# Designing a nanobody against a Helicobacter toxin

The target is a toxin from Helicobacter.

Target sequence: MKKVYLALLLMIGLLYAQDPIEDLPDFTPQFSIRSLYSGDILISKKSSMPTPNWKIRDVTIPELAKSDFAEALFKLGYVQFYHPQDDNRCIGIDEAGFFTDRNCKQDIDSKKYETIFSIMPTNTGAVQIRSLVLDKNQCISVFHTTAIPRGRDFGINPCDFSALVLIDLKTLLILAPPLGEFMLNN

Starting nanobody, numbered sequentially along its chain: QVQLQESGGGVVGPGGSLRLACAFSGRTSSIIGIAWFRQTPGEERDFVAAIRLSDGITSYGDFVEGRFTITRDNAKNTVNLQMNFLKPEDTADYYCAAWAEDENGRWKNYWGQGTQVTVSS

A model of the two together, with the target as the first chain:
Amino acid sequence: MKKVYLALLLMIGLLYAQDPIEDLPDFTPQFSIRSLYSGDILISKKSSMPTPNWKIRDVTIPELAKSDFAEALFKLGYVQFYHPQDDNRCIGIDEAGFFTDRNCKQDIDSKKYETIFSIMPTNTGAVQIRSLVLDKNQCISVFHTTAIPRGRDFGINPCDFSALVLIDLKTLLILAPPLGEFMLNN
Amino acid sequence: QVQLQESGGGVVGPGGSLRLACAFSGRTSSIIGIAWFRQTPGEERDFVAAIRLSDGITSYGDFVEGRFTITRDNAKNTVNLQMNFLKPEDTADYYCAAWAEDENGRWKNYWGQGTQVTVSS
């Protein structure tokens, strides 16, 4: 009887402590993500609802953390970046290595982890954003080639890091204030 | 290039102790951290312990519960894992791993071949 009451009290306490906020307005601040290298704003090229502004949340995935060397060393945690108008629409990495939108919950449930990132601080005030796809050492980068409109695409490249020299600027990102109305056609 | 070689695995009884060693060579100045992972057949790899080489900060997996200690011997280019109060559930292949920069400055993981630890009841 006491163990049953204790288990019930723990379940009630857990329920109240974790009251889902999906029934409440989401006041999480918005922000934009900007390349230090090119000044371009991160917008998922393949999204049906493109936006320069994102929200962020922490995500805990113990099974993933068990095999992640960078997490073992730095304990910086995992995040998802989600759409301000749809909290189940996340930035993801497609099969070609570019940003697209993905279902946030389905990504975790299927263990694809295409929407899971880790933010790595640097000495520059900018950050690197590490993706867990492939070898868990892929970083968000701006792509700049003559075959693609200048500064329009973001995706992943291997993380570049040197303890003795500056980090590759293409992987450096600034989390900046949200932009006003965004005009994709202009 | 970084090369890693584990040693010190073996068979012990419950409550016993083992000391694993990870010798590292090659571009050792490029190593950011050294860690131990373990794996049982059919299971995913599990984090055991890590040491950051710049400042000596250590971390441990929750299951360690104060039983293991990771240390560095700079003179021998080795990282050791002292394992005390071993339990049958500690039976696994233990892998040493390094997180380092390659010659292009990219982050890369290097793995040893593993050493078997068996705790028999």

Every structure and every binding outcome described here is computed; none has been measured.

## CDR3 beside target Phe69 and Asn137

The first mutant carries Asn109→Asp, late in CDR3. In the starting design, which serves as the first reference, Asn109 hydrogen-bonds to target Asn137. The predicted effect on binding is close to nil, and the reference stays as it is. Asp109 loses that hydrogen bond and only grazes target Phe69 and Asn137. The likely reading is that this single polar contact contributes little.

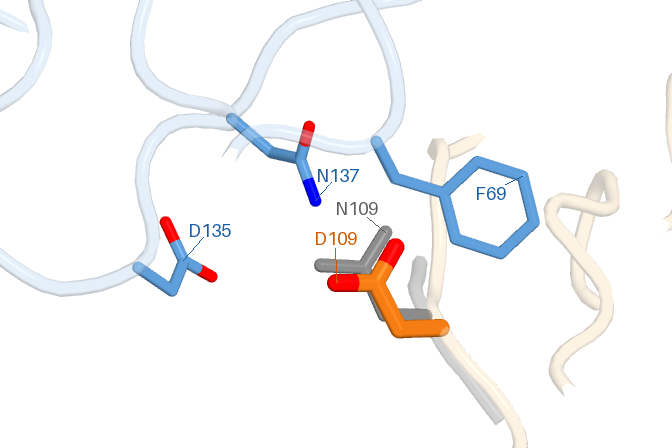
Binder Asn109→Asp near target Phe69, Asp135 and Asn137, with the old side chain in gray, the new one in orange and the target residues in blue. These views use one predicted model apiece and draw its polar contacts as dashes; the text follows the consensus of the predictions, so the two can differ.

The next mutant carries Trp99→Ala, in the middle of CDR3. Trp99 lies against target Phe69, Ala70, Leu73 and Phe74 and hydrogen-bonds to Asn137. The substitution is predicted to improve binding by a large margin, and this mutant becomes the reference. Ala99 keeps only Phe69, while the binder's Trp107 now covers target Ala70, Leu73 and Phe74. Probably the smaller side chain leaves room for Trp107 to take over this greasy surface.

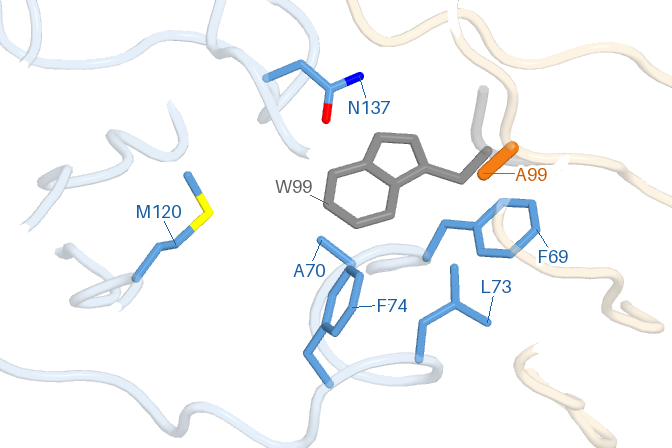
Binder Trp99→Ala near target Phe69, Ala70, Leu73, Phe74, Met120 and Asn137.

## CDR3 beside target Asp160

Arg106→Lys is tried next. In the reference, Arg106 rests on target Pro158, hydrogen-bonds to that residue's backbone and forms a salt bridge with target Asp160. The mutant comes out level with the reference in the prediction, so nothing is carried forward. Lys106 keeps the Pro158 contact but shows neither polar interaction in this model. Lysine retains the positive charge, which may be why the exchange is tolerated.

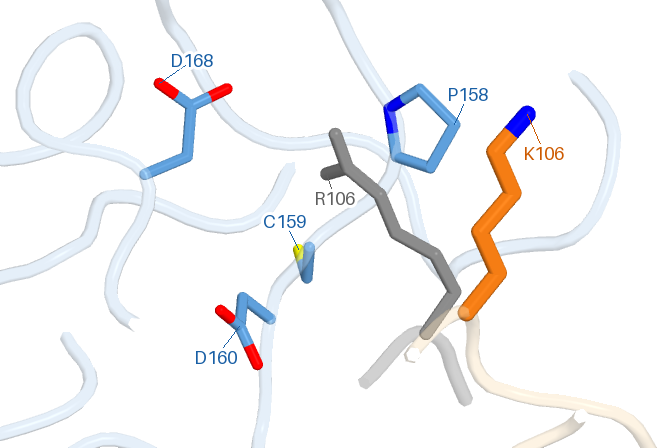
Binder Arg106→Lys near target Pro158, Cys159, Asp160 and Asp168.

Another mutant combines Glu101→Tyr, Arg106→Tyr and Trp107→Phe. Glu101 hydrogen-bonds to target Ser162, Arg106 pairs with Asp160, and Trp107 spans target Phe69, Ala70, Leu73, Phe74, Asn137 and Phe161. Together the substitutions are predicted to impair binding, and the reference is kept. Tyr101 gains hydrogen bonds to the backbone of Phe161 and Ser162, but Tyr106 has no salt bridge and Phe107 reaches only Asn137 and Phe161. The smaller ring and the lost charge are both plausible causes; the trial cannot separate them.

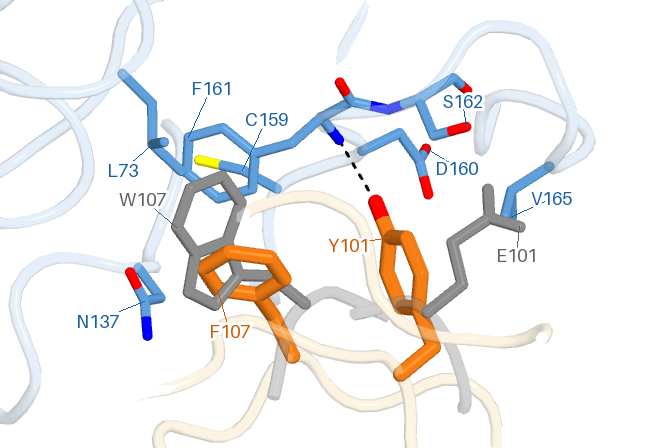
Binder Trp107→Phe and Glu101→Tyr near target Leu73, Asn137, Cys159, Asp160, Phe161, Ser162 and Val165.

## CDR2 beside target Ala72

Ser59→Lys changes a CDR2 residue whose side chain hydrogen-bonds to the backbone of target Ala72. The mutant falls far behind in the prediction, and the reference stands. The model does not settle on a trustworthy placement, so no new contacts can be read. A likely factor is that lysine brings bulk and positive charge close to target Lys75.

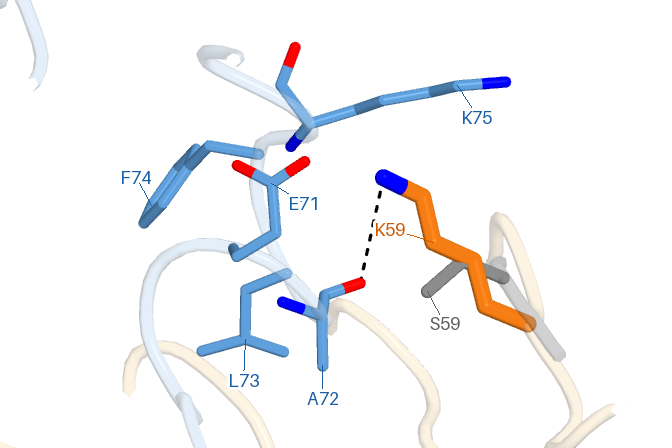
Binder Ser59→Lys near target Glu71, Ala72, Leu73, Phe74 and Lys75.

## CDR3 between target Phe74 and Ser162

The next mutant combines Glu101→Tyr, Gly105→Thr and Arg106→Lys. Glu101 bonds to target Ser162, Gly105 merely brushes Cys159, Asp160, Phe161 and Val165, and Arg106 pairs with Asp160. The set is predicted to stabilize the complex strongly, and all three substitutions enter the reference. Tyr101 now hydrogen-bonds to target Asp160 and lies against Asp160, Phe161 and Ser162; Lys106 keeps the salt bridge, and Thr105 has no steady contact. Tyrosine plausibly helps by replacing an acidic side chain near acidic Asp160. The gain still belongs to the set, although Arg106→Lys alone was neutral earlier.

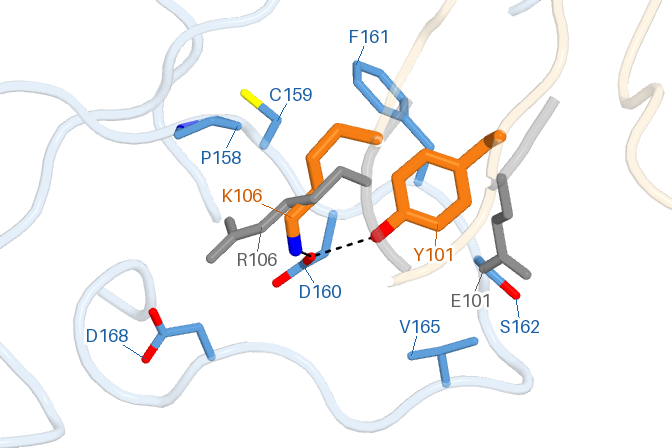
Binder Glu101→Tyr and Arg106→Lys near target Pro158, Cys159, Asp160, Phe161, Ser162, Val165 and Asp168.

Trp107→Asn is tested alone. Trp107 still covers target Phe69, Ala70, Leu73, Phe74, Asn137 and Phe161. The predicted effect is strongly negative, and the reference does not change. Asn107 holds on to Asn137 and Phe161 but loses the other four, and small new contacts from Arg52 and Asn109 do not make up for it. A short polar side chain is likely a poor replacement for a large aromatic one on this mostly nonpolar patch.

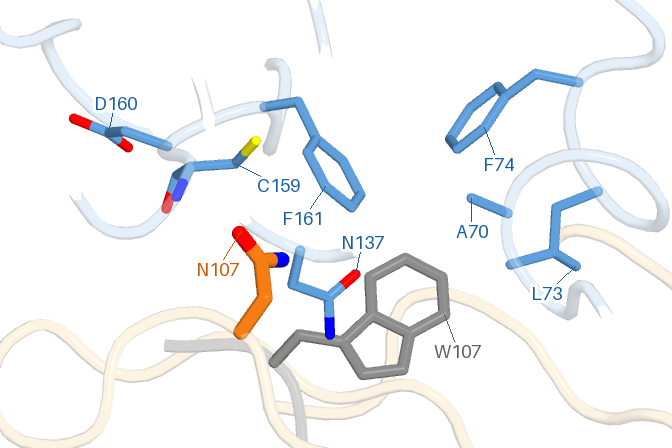
Binder Trp107→Asn near target Ala70, Leu73, Phe74, Asn137, Cys159, Asp160 and Phe161.

A triple mutant carries Ala50→Ser in CDR2 with Tyr101→Asp and Trp107→Ser in CDR3. Ala50 touches target Ala72, Tyr101 bonds to Asp160, and Trp107 fills its broad patch. The mutant is predicted to bind much more weakly, and it is set aside. Ser50 and Ser107 do form hydrogen bonds, to the backbone of Ala72 and of Asn137 and Cys159 respectively, yet Ser107 abandons the helical patch. Asp101 also places a negative charge near target Asp160, a probable penalty, though the shares of the three changes are unknown.

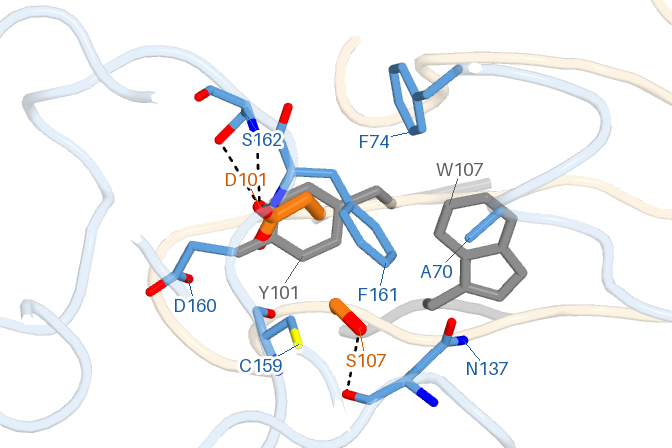
Binder Trp107→Ser and Tyr101→Asp near target Ala70, Phe74, Asn137, Cys159, Asp160, Phe161 and Ser162.

## CDR3 and CDR1 around target Phe69

Ala99→Leu, Thr105→Gly and Asn109→Tyr come together in the next mutant. Ala99 touches target Phe69, Asn109 only skims it, and Thr105 has no steady contact. The combination is predicted to destabilize the complex severely, so the reference remains. Leu99 adds Leu73 and Tyr109 adds firmer contact with Phe69 and Asn137, but the whole pose moves. Tyr101 loses Asp160 and Lys106 loses Pro158. Added bulk near Phe69 may drive the shift, but no single substitution can be blamed.

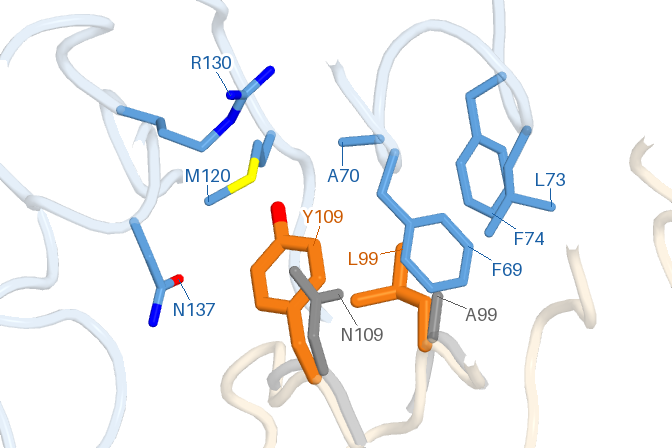
Binder Asn109→Tyr and Ala99→Leu, with the old binder laid onto the new pose, near target Phe69, Ala70, Leu73, Phe74, Met120, Arg130 and Asn137.

Gly33→Tyr and Ile34→Val in CDR1 are joined with Ala99→Leu. Gly33 and Ile34 make only marginal contact with target Phe69 and Leu73, while Ala99 sits on Phe69. This mutant, too, trails far behind in the prediction and is not adopted. Tyr33 gains Phe69, Leu73 and Phe74, but the pose moves again: Arg52 loses its hydrogen bond to the backbone of Leu73, and Ala50 leaves Ala72. Crowding by the larger side chains is a reasonable guess.

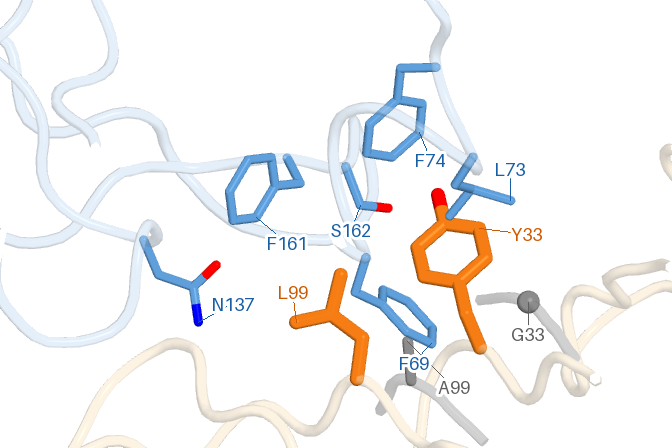
Binder Gly33→Tyr and Ala99→Leu near target Phe69, Leu73, Phe74, Asn137, Phe161 and Ser162.

The next mutant has Ile34→Val, Ala50→Ile and Ala97→Leu. Ile34 skims target Phe69 and Leu73, Ala50 touches Ala72, and Ala97 touches Phe69. Binding is predicted to suffer badly, and the reference holds. Ile50 adds Leu73, yet Ser59 loses its hydrogen bond to Ala72, and Phe47 loses its backbone-to-backbone bond with target Lys66. The larger side chains at 50 and 97 may push the framework and CDR2 away from the target.

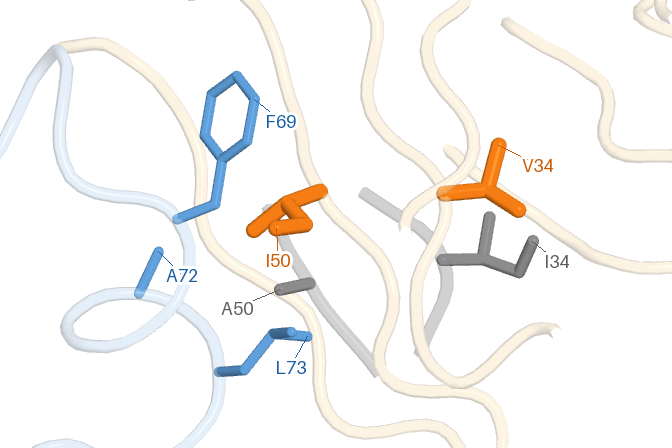
Binder Ala50→Ile and Ile34→Val near target Phe69, Ala72 and Leu73.

## Trp107 and its surroundings

Ala50→Val, Arg52→Lys and Trp107→Lys are combined next. Ala50 touches target Ala72; Arg52 lies along Phe74 and hydrogen-bonds to the backbone of Leu73; Trp107 covers its usual patch. The computed result is a large loss, and the reference is retained. No reliable pose emerges, so the new contacts are unknown. Replacing an aromatic ring with a charged chain at 107 is a likely contributor.

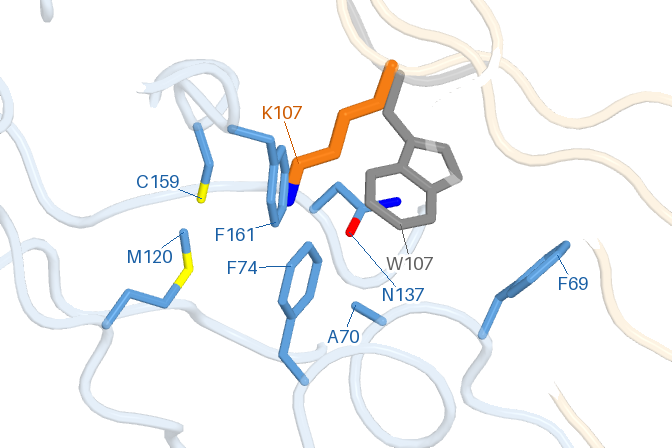
Binder Trp107→Lys, laid onto the earlier design's pose, near target Phe69, Ala70, Phe74, Met120, Asn137, Cys159 and Phe161.

Ala98→Leu alters a CDR3 residue that just skims target Phe69. The mutant comes out behind in the prediction, by a plain rather than a large margin, and is dropped. Leu98 touches Phe69 no more firmly than alanine did, and Arg52 even gains contact with Leu73. The contacts do not explain the loss.

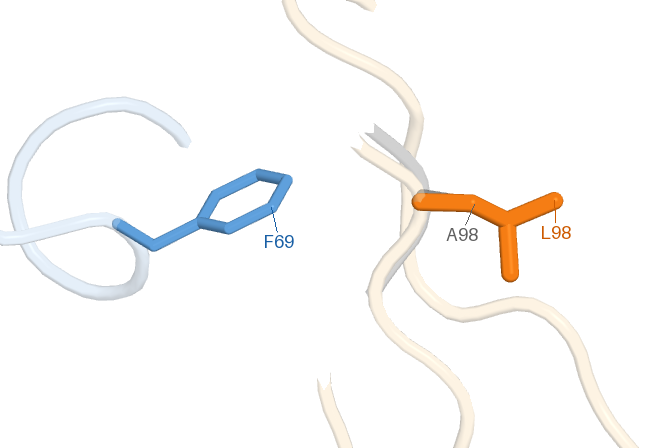
Binder Ala98→Leu near target Phe69.

Trp107→Leu is again a lone substitution, at the residue that spans target Phe69, Ala70, Leu73, Phe74, Asn137 and Phe161. It is predicted to impair binding greatly, leaving the reference in place. The modelled placement is too uncertain to interpret. Leucine is nonpolar but smaller and not aromatic, which suggests that greasiness alone is not enough here.

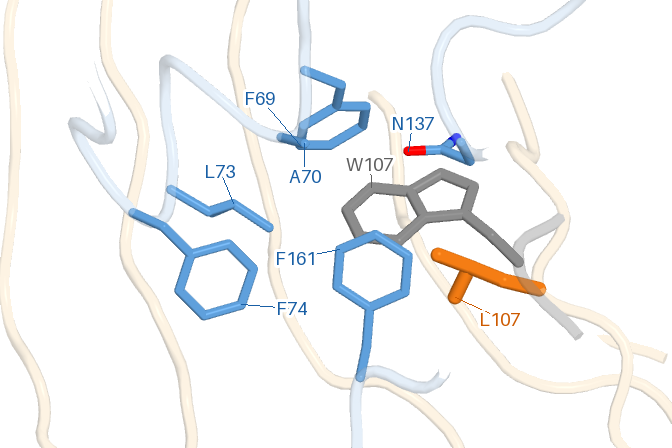
Binder Trp107→Leu, laid onto the earlier design's pose, near target Phe69, Ala70, Leu73, Phe74, Asn137 and Phe161.

## CDR2 and CDR3 changed together

One mutant combines Ala35→Ser in CDR1, Ser59→Arg in CDR2 and Tyr101→Ile in CDR3. Ala35 touches target Phe69, Ser59 bonds to the Ala72 backbone and rests on Lys75, and Tyr101 bonds to Asp160. The prediction is strongly unfavorable, and the reference stays. Arg59 keeps the Ala72 bond but sets like charge beside Lys75; Ile101 keeps Phe161 and loses Asp160. Either change could plausibly hurt, and the trial does not say which matters more.

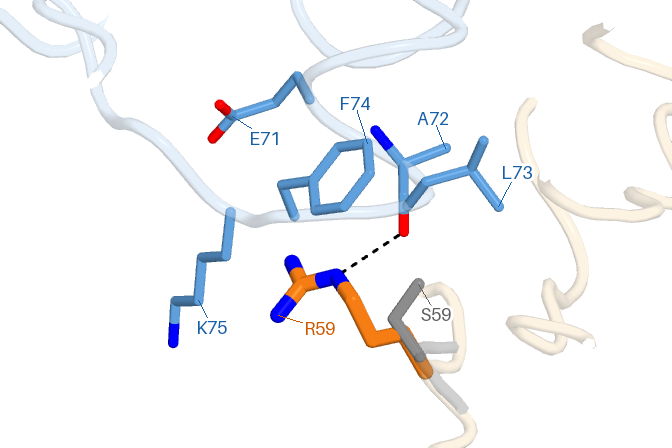
Binder Ser59→Arg near target Glu71, Ala72, Leu73, Phe74 and Lys75.

Ile51→Pro, Ser59→Gly and Lys106→Ser form another set. Ile51 scarcely meets target Leu73, Ser59 holds Ala72 and Lys75, and Lys106 pairs with Asp160 and rests on Pro158. Predicted binding drops sharply, and the set is rejected. With no dependable pose, its contacts cannot be listed. Glycine has no side chain to bond to Ala72 and serine has no charge for Asp160, so both losses may contribute.

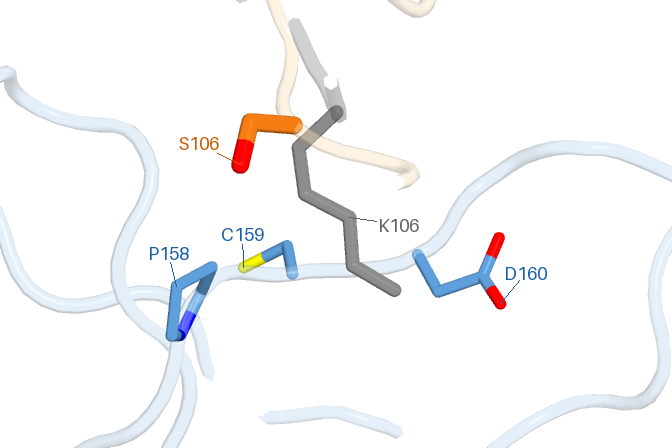
Binder Lys106→Ser near target Pro158, Cys159 and Asp160.

Ser59→Asn, Ala98→Arg and Tyr101→Leu are also tried together. Ser59 bonds to the Ala72 backbone, Ala98 skims Phe69, and Tyr101 engages Asp160, Phe161 and Ser162. The mutant is predicted to bind less well, a plain loss, and the reference is unchanged. Asn59 keeps its bond and adds one to the Leu73 backbone, while Leu101 retains only Ser162. The lost tyrosine contacts offer a likely but unisolated reason.

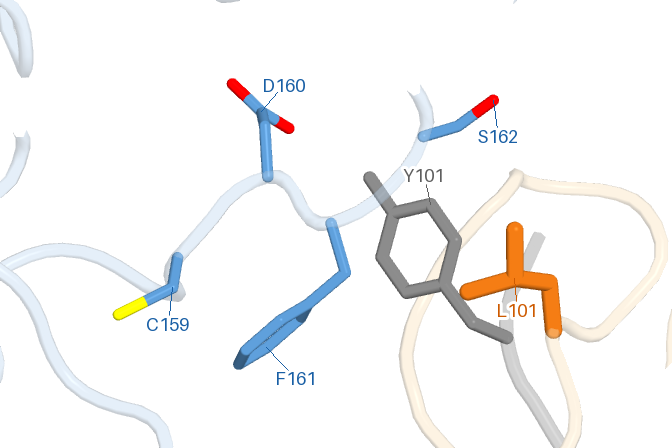
Binder Tyr101→Leu near target Cys159, Asp160, Phe161 and Ser162.

## The complete interface

The best design is therefore the one carrying Trp99→Ala, Glu101→Tyr, Gly105→Thr and Arg106→Lys. It is predicted to bind far better than the starting nanobody, with a confidently modelled interface.

Final sequence: QVQLQESGGGVVGPGGSLRLACAFSGRTSSIIGIAWFRQTPGEERDFVAAIRLSDGITSYGDFVEGRFTITRDNAKNTVNLQMNFLKPEDTADYYCAAAAYDENTKWKNYWGQGTQVTVSS

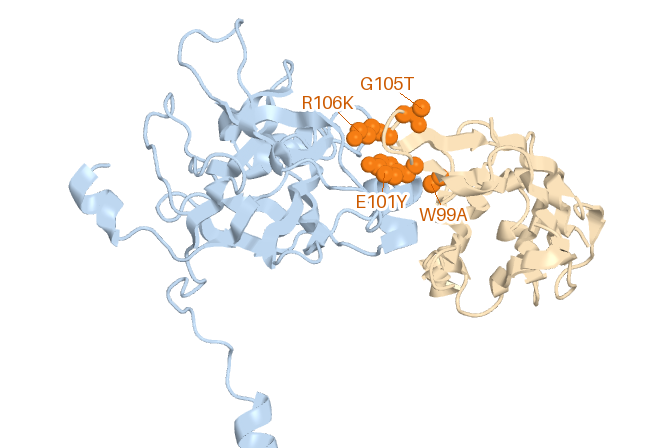
The whole final complex, with the target in pale blue, the binder in pale orange and the side chains that differ from the start as orange spheres.

## What this target wants from a binder

The predictions favor one large aromatic side chain over the patch formed by target Phe69, Ala70, Leu73 and Phe74, reaching on to Asn137 and Phe161. Trp107 fills that role. Asparagine and leucine each fail there alone, and phenylalanine, serine and lysine appear only in losing combinations. Position 99 favors a small residue: tryptophan to alanine is a clear, isolated gain, while leucine was tested only in losing sets.

Near target Asp160, the predictions favor tyrosine at 101 and a positive charge at 106. Arginine and lysine are interchangeable at 106 when tested alone. Tyrosine's benefit is less certain, because it arrived with other changes and also appears in one losing set. The value of Thr105 remains unresolved.

In CDR2, position 59 favors a small polar side chain that can bond to the Ala72 backbone. Lysine is clearly unfavorable there, and arginine's failure in a combination fits the same concern about target Lys75. Keeping Ala50 and Arg52 is prudent, though their replacements were never tested alone. Alanine is also the safer choice at 98, where leucine alone loses for reasons the contacts do not show. Asn109 tolerates aspartate, so it is a less critical position. Above all, the predictions advise against adding bulk around Phe69 merely to gain contacts: several mutants did so and lost contacts elsewhere.